Designing a nanobody against translation initiation factor IF-3

The target is translation initiation factor IF-3 from Lactobacillales, possibly a single domain of it: MTHKEQPQQQQDLINDRIRAREVRLITDDGDQGIMPKAEAQAIADEQELDLVLVQANAKPPVAKIMDYGKLRIRLYTI

The starting nanobody, numbered sequentially along its chain, is: EVQLVESGGGLVQAGGSLRLSCVASGITTSLEHMAWYRQPPGNERDWVATINGDKLYYADSVKGRFTVSRDNAKNTLYLQMNSLEPEDTATYYCWDHENKIWGQGTLVTVSS

In silico complex, binder last:
């Protein structure tokens, strides 16, 4: 069995680790369209939340805004 | 057809201020979702600021120094640039998200 998953690929999914110059941003208000990663990051930061790629292999990658730190902590403490 | 024309660029000393204008014209003009970008010499175009309805967003490098605003009566988007630094030297463009059009750009040069 070939191992396709690597921990570093998941670490490239959040905030400053996102390397893409543009993302497609999806929010609770719907599809916000394609925008610079820096703009999407500013929107997330204004809400004190995280920018997270949910479809990293899309062109451009698809991102959402969520509290990823609290989500990860909850998953590991159950 | 919507057209965007930037103005207000020029040469300014570091620490100085400039106000850029972007005048929109055409049958279906809207300033609801607009942005400023800049292209430093020899570099790619970078996002500076966005106004979307009542929400304002700024790149970290300009936060606290630049202010975007609009005057719907004049169909004009503004970028007030204070505490200018040599690193702010660029051609500044306005962008209309709804119509997917760019202005022609206005050059800002900040000297030390």
């Amino acid at each position: 069995m070939t191992h396709k998953e690597q921990p570093q690929q998941q670490q490239d999914l959040i905030n400053d680790r996102i390397r893409a110059r543009e993302v497609r941003l999806i929010t609770d208000d719907g599809d916000q369209g394609i925008m610079p990663k820096a703009e999407a990051q500013a929107i997330a930061d204004e809400q004190e939340l995280d920018l997270v790629l949910v479809q990293a292999n899309a062109k451009p990658p698809v991102a959402k805004i969520m509290d990823y730190g609290k989500l990860r902590i909850r998953l590991y403490t159950i | 057809e919507v057209q965007l024309v930037e103005s207000g660029g020029g040469l300014v000393q570091a620490g100085g201020s400039l106000r850029l204008s972007c005048v929109a014209s055409g049958i279906t003009t809207s300033l609801e979702h607009m942005a400023w970008y800049r292209q430093p010499p020899g570099n790619e175009r970078d996002w500076v600021a966005t106004i979307n309805g009542d929400k304002l967003y700024y790149a970290d490098s300009v936060k606290g120094r630049f202010t975007v605003s609009r005057d719907n009566a004049k169909n004009t988007l503004y970028l007030q640039m204070n505490s200018l630094e040599p690193e702010d030297t660029a051609t500044y463009y306005c962008w209309d998200h709804e119509n997917k059009i760019w202005g022609q750009g206005t050059l800002v040069t900040v000297s030390s």

All structures and binding changes here are computed predictions, not measurements.

The first mutant puts alanine in place of Lys55 and valine in place of Tyr57, both in the nanobody's CDR2. It is far more likely to bind than the starting design, by the model. Lys55 had no stable partner, whereas alanine rests against the target's Glu46, and valine keeps the tyrosine's contacts with the helical Ala42, Ile43 and Glu46. The nanobody also shifts: its His33 reaches Gln32, Asn52 meets Ile43 and Tyr37 hydrogen-bonds to Glu39, while Trp47 leaves Pro36. Smaller side chains may let it settle closer. This mutant becomes the reference.

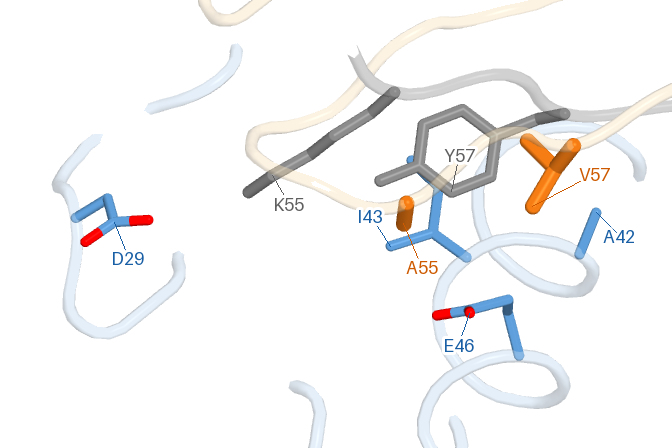
Val57 and Ala55 with target Asp29, Ala42, Ile43 and Glu46; old side chains are gray, new ones orange and target residues blue. These views use one predicted model apiece and draw its polar contacts as dashes; only those that persist from model to model count as bonds in the text.

Next come asparagine in place of both His33 and His97, glutamate in place of Ala55, and tyrosine in place of Val57. Together they are expected to hurt badly. The model cannot place this mutant reliably, so only the old contacts guide us. Both histidines hydrogen-bonded to the target's Gln32, and Glu55 would bring a like charge beside its Glu46.

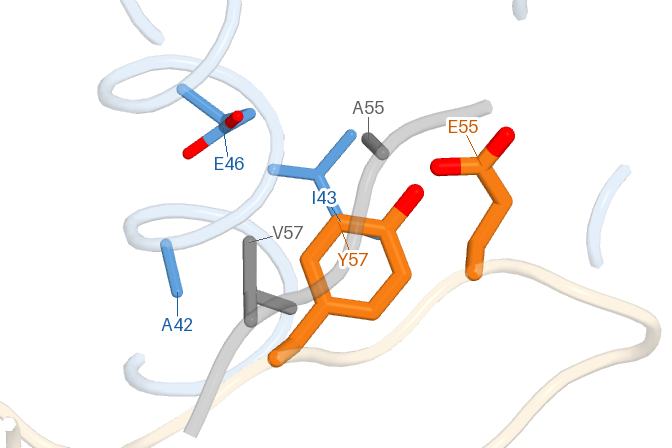
Tyr57 and Glu55 near target Ala42, Ile43 and Glu46.

Valine in place of His33, in CDR1, makes binding much less likely, by the model. Histidine touched the target's Asp29 and hydrogen-bonded to Gln32. No dependable complex emerges, presumably because a short, nonpolar side chain cannot serve these polar partners.

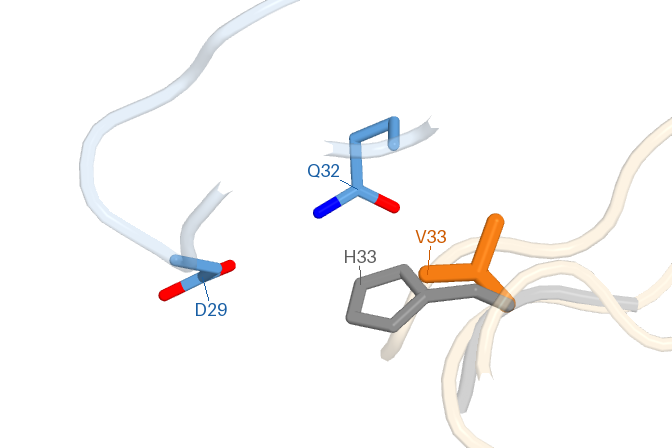
Valine replacing His33, overlaid on the reference pose, near target Asp29 and Gln32.

Tryptophan in place of Val57 is expected to hurt severely. Valine lay against the target's Ala42, Ile43 and Glu46, and now the docking is uncertain. Tyrosine fitted here in the starting design, but the shifted arrangement may lack room for a large ring.

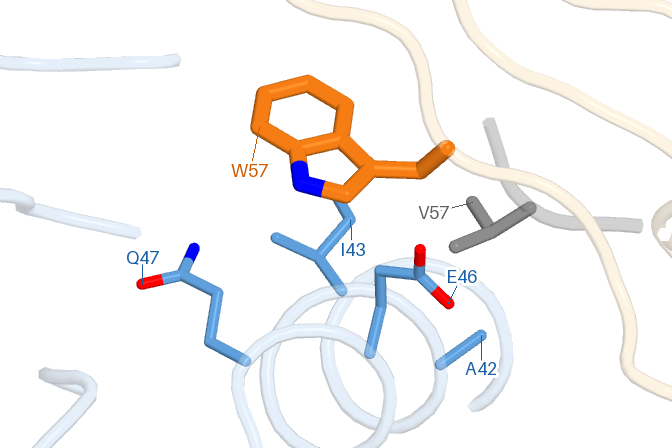
Tryptophan replacing Val57 near target Ala42, Ile43, Glu46 and Gln47.

The next mutant has aspartate in place of Ala35, glutamine in place of Thr50, tyrosine in place of Leu56 and phenylalanine in place of His97. By the model, it is far less likely to bind, and its position is unresolved. Thr50 and His97 both hydrogen-bonded to the target's Glu39, which Ala35 grazed. Disturbing those bonds while adding a nearby negative charge could explain the loss.

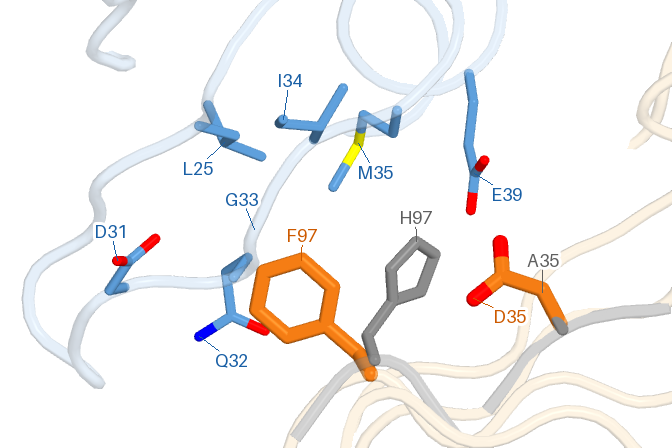
Phe97 and Asp35, overlaid on the reference pose, near target Gln32, Met35 and Glu39.

Phenylalanine in place of Asn52, in CDR2, is expected to help. Asparagine met only the target's Ile43, while the ring also reaches Leu25, Thr27 and Gln32. Covering this partly hydrophobic patch between strand and helix apparently outweighs a new approach of the nanobody's Glu98 to the like-charged Asp29. The substitution joins the reference.

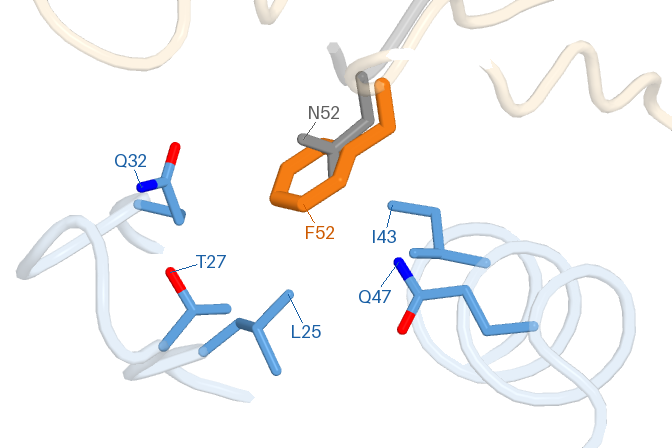
Phenylalanine replacing Asn52 near target Leu25, Thr27, Gln32 and Ile43.

With glycine in place of Ser30 and isoleucine in place of His97, binding is much less likely, by the model. No reliable arrangement is found. Ser30 had no lasting target contact, but His97, in CDR3, touched the target's Met35 and hydrogen-bonded to Glu39 and the Gln32 backbone. Isoleucine cannot make those bonds, and glycine may loosen CDR1; the effects cannot be separated.

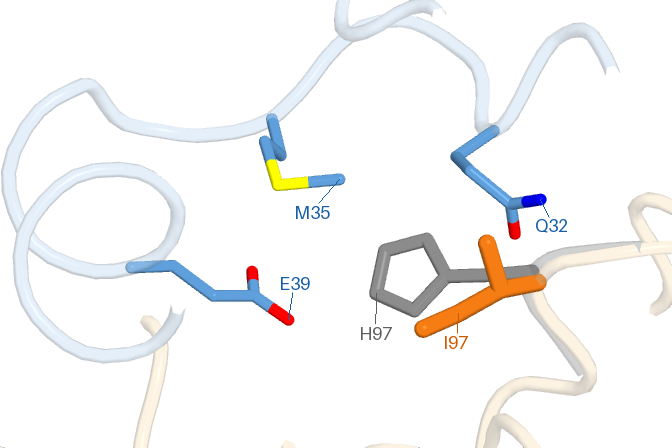
Isoleucine replacing His97, overlaid on the reference pose, near target Gln32, Met35 and Glu39.

Now take lysine in place of His33, glycine in place of Asp54, proline in place of Leu56 and isoleucine in place of His97. The set is expected to help. Lys33 trades histidine's bond to the target's Gln32 for a salt bridge with Asp29, and Ile97 leans on Gln32, so isoleucine is tolerated in this company. Gly54 brushes Glu46, Pro56 loses leucine's faint contact there, and the Ala55 backbone gains a hydrogen bond to it, perhaps through a reshaped CDR2. Val57 leaves Ile43, and the Glu98 repulsion disappears. No single substitution can take the credit, and all four enter the reference.

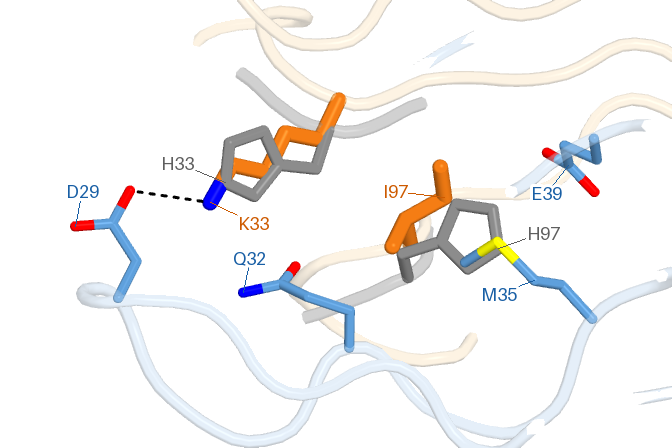
Ile97 and Lys33 near target Asp29, Gln32, Met35 and Glu39.

Asparagine in place of Lys33 is expected to hurt greatly. Short and neutral, it cannot form the salt bridge to the target's Asp29, and the model finds no convincing complex. Polarity alone seems insufficient here.

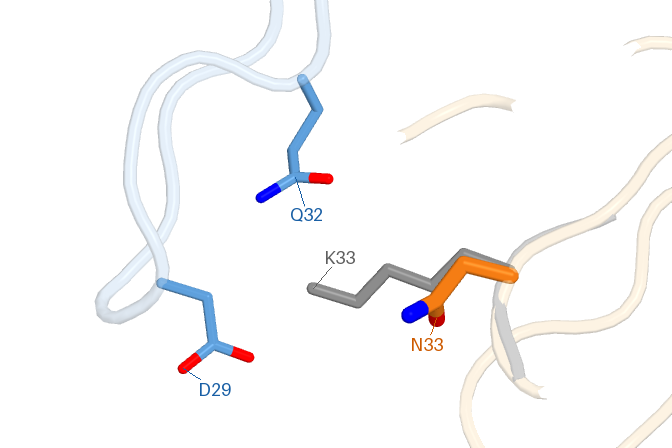
Asparagine replacing Lys33, overlaid on the reference pose, near target Asp29 and Gln32.

Another mutant carries arginine in place of Thr50, glutamine in place of Phe52, asparagine in place of Ala55 and histidine in place of Ile97. Its chance of binding falls sharply, by the model, and its placement is doubtful. Arginine might seem to suit the target's Glu39, but could be too long for threonine's spot against Glu39 and Ile43. The ring at 52 is also gone.

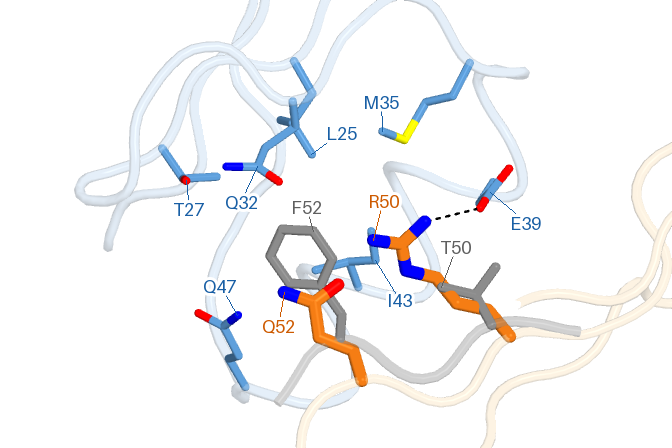
Arg50 and Gln52 near target Thr27, Gln32, Glu39 and Ile43.

Leucine in place of Lys33 with isoleucine in place of Thr50 is expected to do considerable harm. The docking becomes unreliable. Both new side chains are nonpolar, so they can supply neither the salt bridge to the target's Asp29 nor the hydrogen bond to its Glu39.

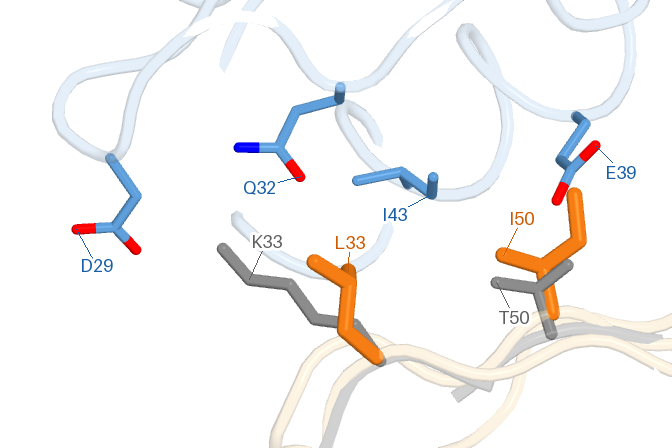
Leu33 and Ile50, overlaid on the reference pose, near target Asp29, Gln32, Glu39 and Ile43.

Consider phenylalanine in place of Thr50, tryptophan in place of Phe52, tyrosine in place of Gly54 and valine in place of Ala55. This mutant is much less likely to bind, by the model, which cannot settle on a complex. Every substitution enlarges CDR2 where it faced the target's helix, from Glu39 to Glu46, so crowding is plausible.

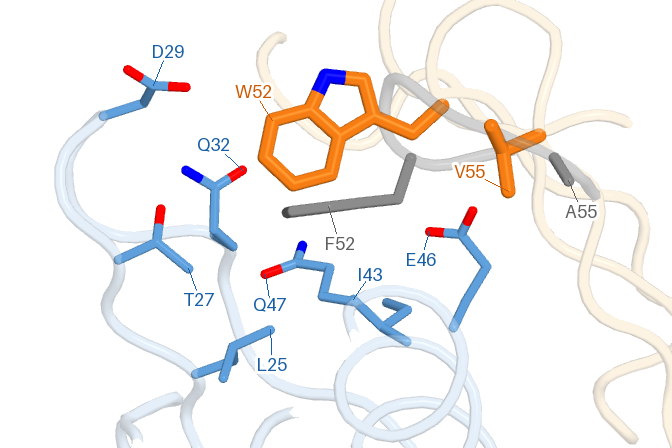
Trp52 and Val55, overlaid on the reference pose, near target Thr27, Gln32, Ile43 and Glu46.

Tyrosine in place of Lys33, histidine in place of both Ala55 and Lys100, and leucine in place of Val57 are together expected to hurt heavily. The orientation is uncertain. Lys33 paired with the target's Asp29 and Lys100 hydrogen-bonded to the Asp31 backbone, so both holds on that loop are disturbed, while bulk grows beside Glu46.

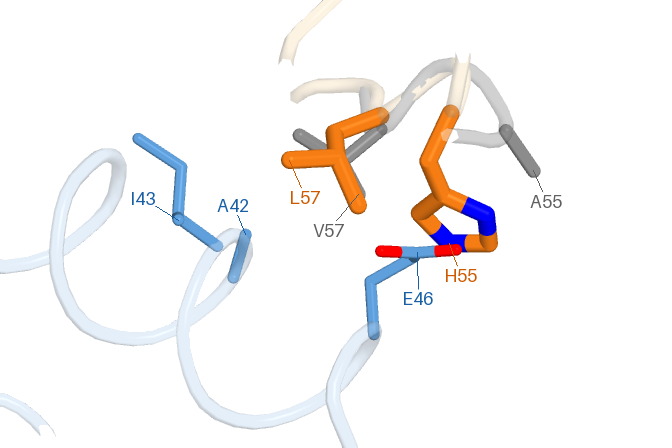
Leu57 and His55 near target Ala42, Ile43 and Glu46.

Threonine in place of Phe52 leaves the nanobody far less likely to bind, by the model. No trustworthy complex remains. Threonine is probably too small to span the target's Thr27, Gln32 and Ile43 as the ring did.

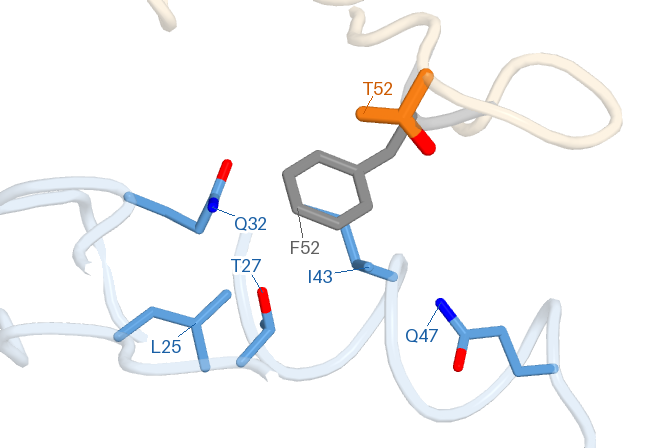
Threonine replacing Phe52 near target Leu25, Thr27, Gln32 and Ile43.

For glutamine in place of Lys33 plus leucine in place of Val57, the expected harm is large. The model is again unsure of the docking. Glutamine has length but no charge to offer the target's Asp29, and leucine may fit less well against Ala42 and Glu46, though it is never tested alone.

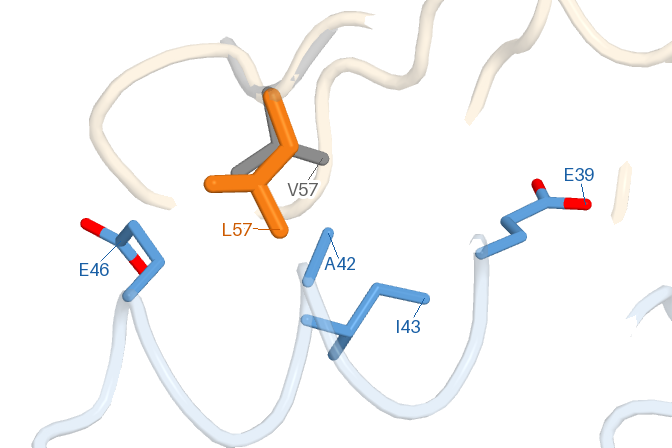
Leucine replacing Val57, overlaid on the reference pose, near target Ala42, Ile43 and Glu46.

With asparagine in place of Phe52 and leucine in place of Ile97, the model rates binding much less likely. Here the new contacts can be read. Asn52 keeps the target's Ile43 but loses Thr27 and Gln32, Leu97 merely skims Gln32, Met35 and Glu39, and Thr50 slips off Ile43. Lys33 gains some contact with Asp29, apparently too little to offset the looser fit.

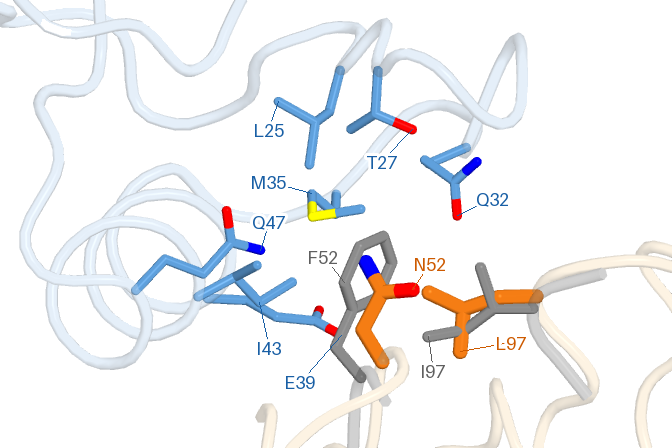
Asn52 and Leu97 near target Thr27, Gln32, Met35, Glu39 and Ile43.

Valine in place of Lys33 is expected to hurt substantially. It cannot pair with the target's Asp29, and no credible complex is found, echoing valine's result when it replaced histidine here.

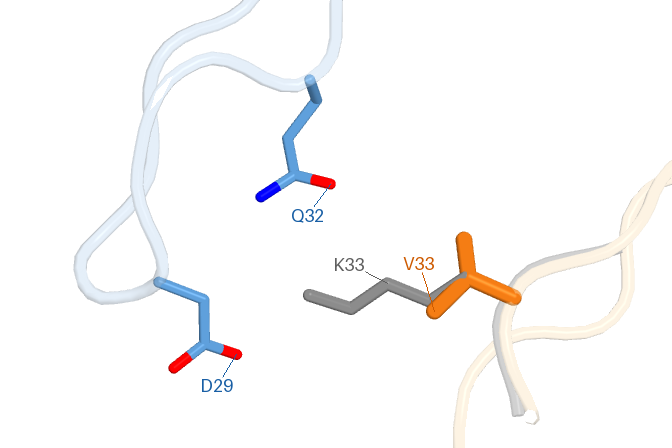
Valine replacing Lys33, overlaid on the reference pose, near target Asp29 and Gln32.

The best design is therefore the reference carrying Lys33, Phe52, Gly54, Ala55, Pro56, Val57 and Ile97. It has a confidently predicted interface and is far more likely to bind than the starting design, by the model.

Its sequence is: EVQLVESGGGLVQAGGSLRLSCVASGITTSLEKMAWYRQPPGNERDWVATIFGGAPVYADSVKGRFTVSRDNAKNTLYLQMNSLEPEDTATYYCWDIENKIWGQGTLVTVSS

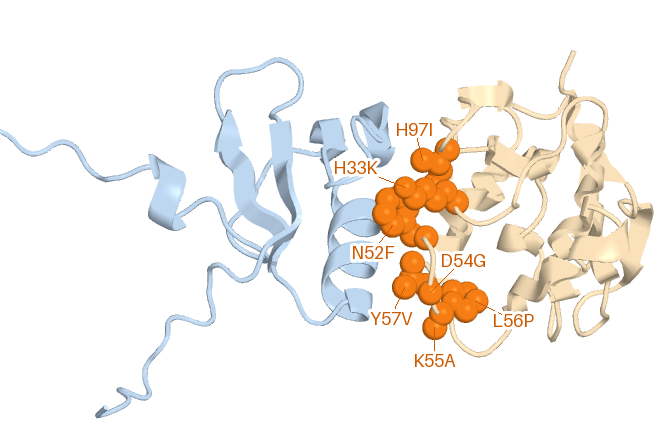
The final complex, with the target pale blue, the nanobody pale orange and side chains that differ from the start as orange spheres.

The predictions favor a nanobody that grips both the target's acidic loop and its helix. At the loop, they favor lysine at 33 for Asp29, with histidine workable in earlier designs, and Lys100 bonds to the Asp31 backbone. Phenylalanine at 52 covers Thr27, Gln32 and Ile43, while Ile97 rests on Gln32 and is favored only alongside its companion substitutions. At the helix, the nanobody's Tyr37 and Thr50 hydrogen-bond to Glu39, Trp47 lies against Ala38, Glu39 and Ala42, and compact residues at 55 and 57 sit against Glu46. The predictions argue against short, neutral side chains at 33, small polar ones at 52 and tryptophan at 57. Less firmly, since the evidence comes from combined substitutions, they discourage replacing Thr50, enlarging residue 55 or adding negative charge near the target's Glu39 and Glu46.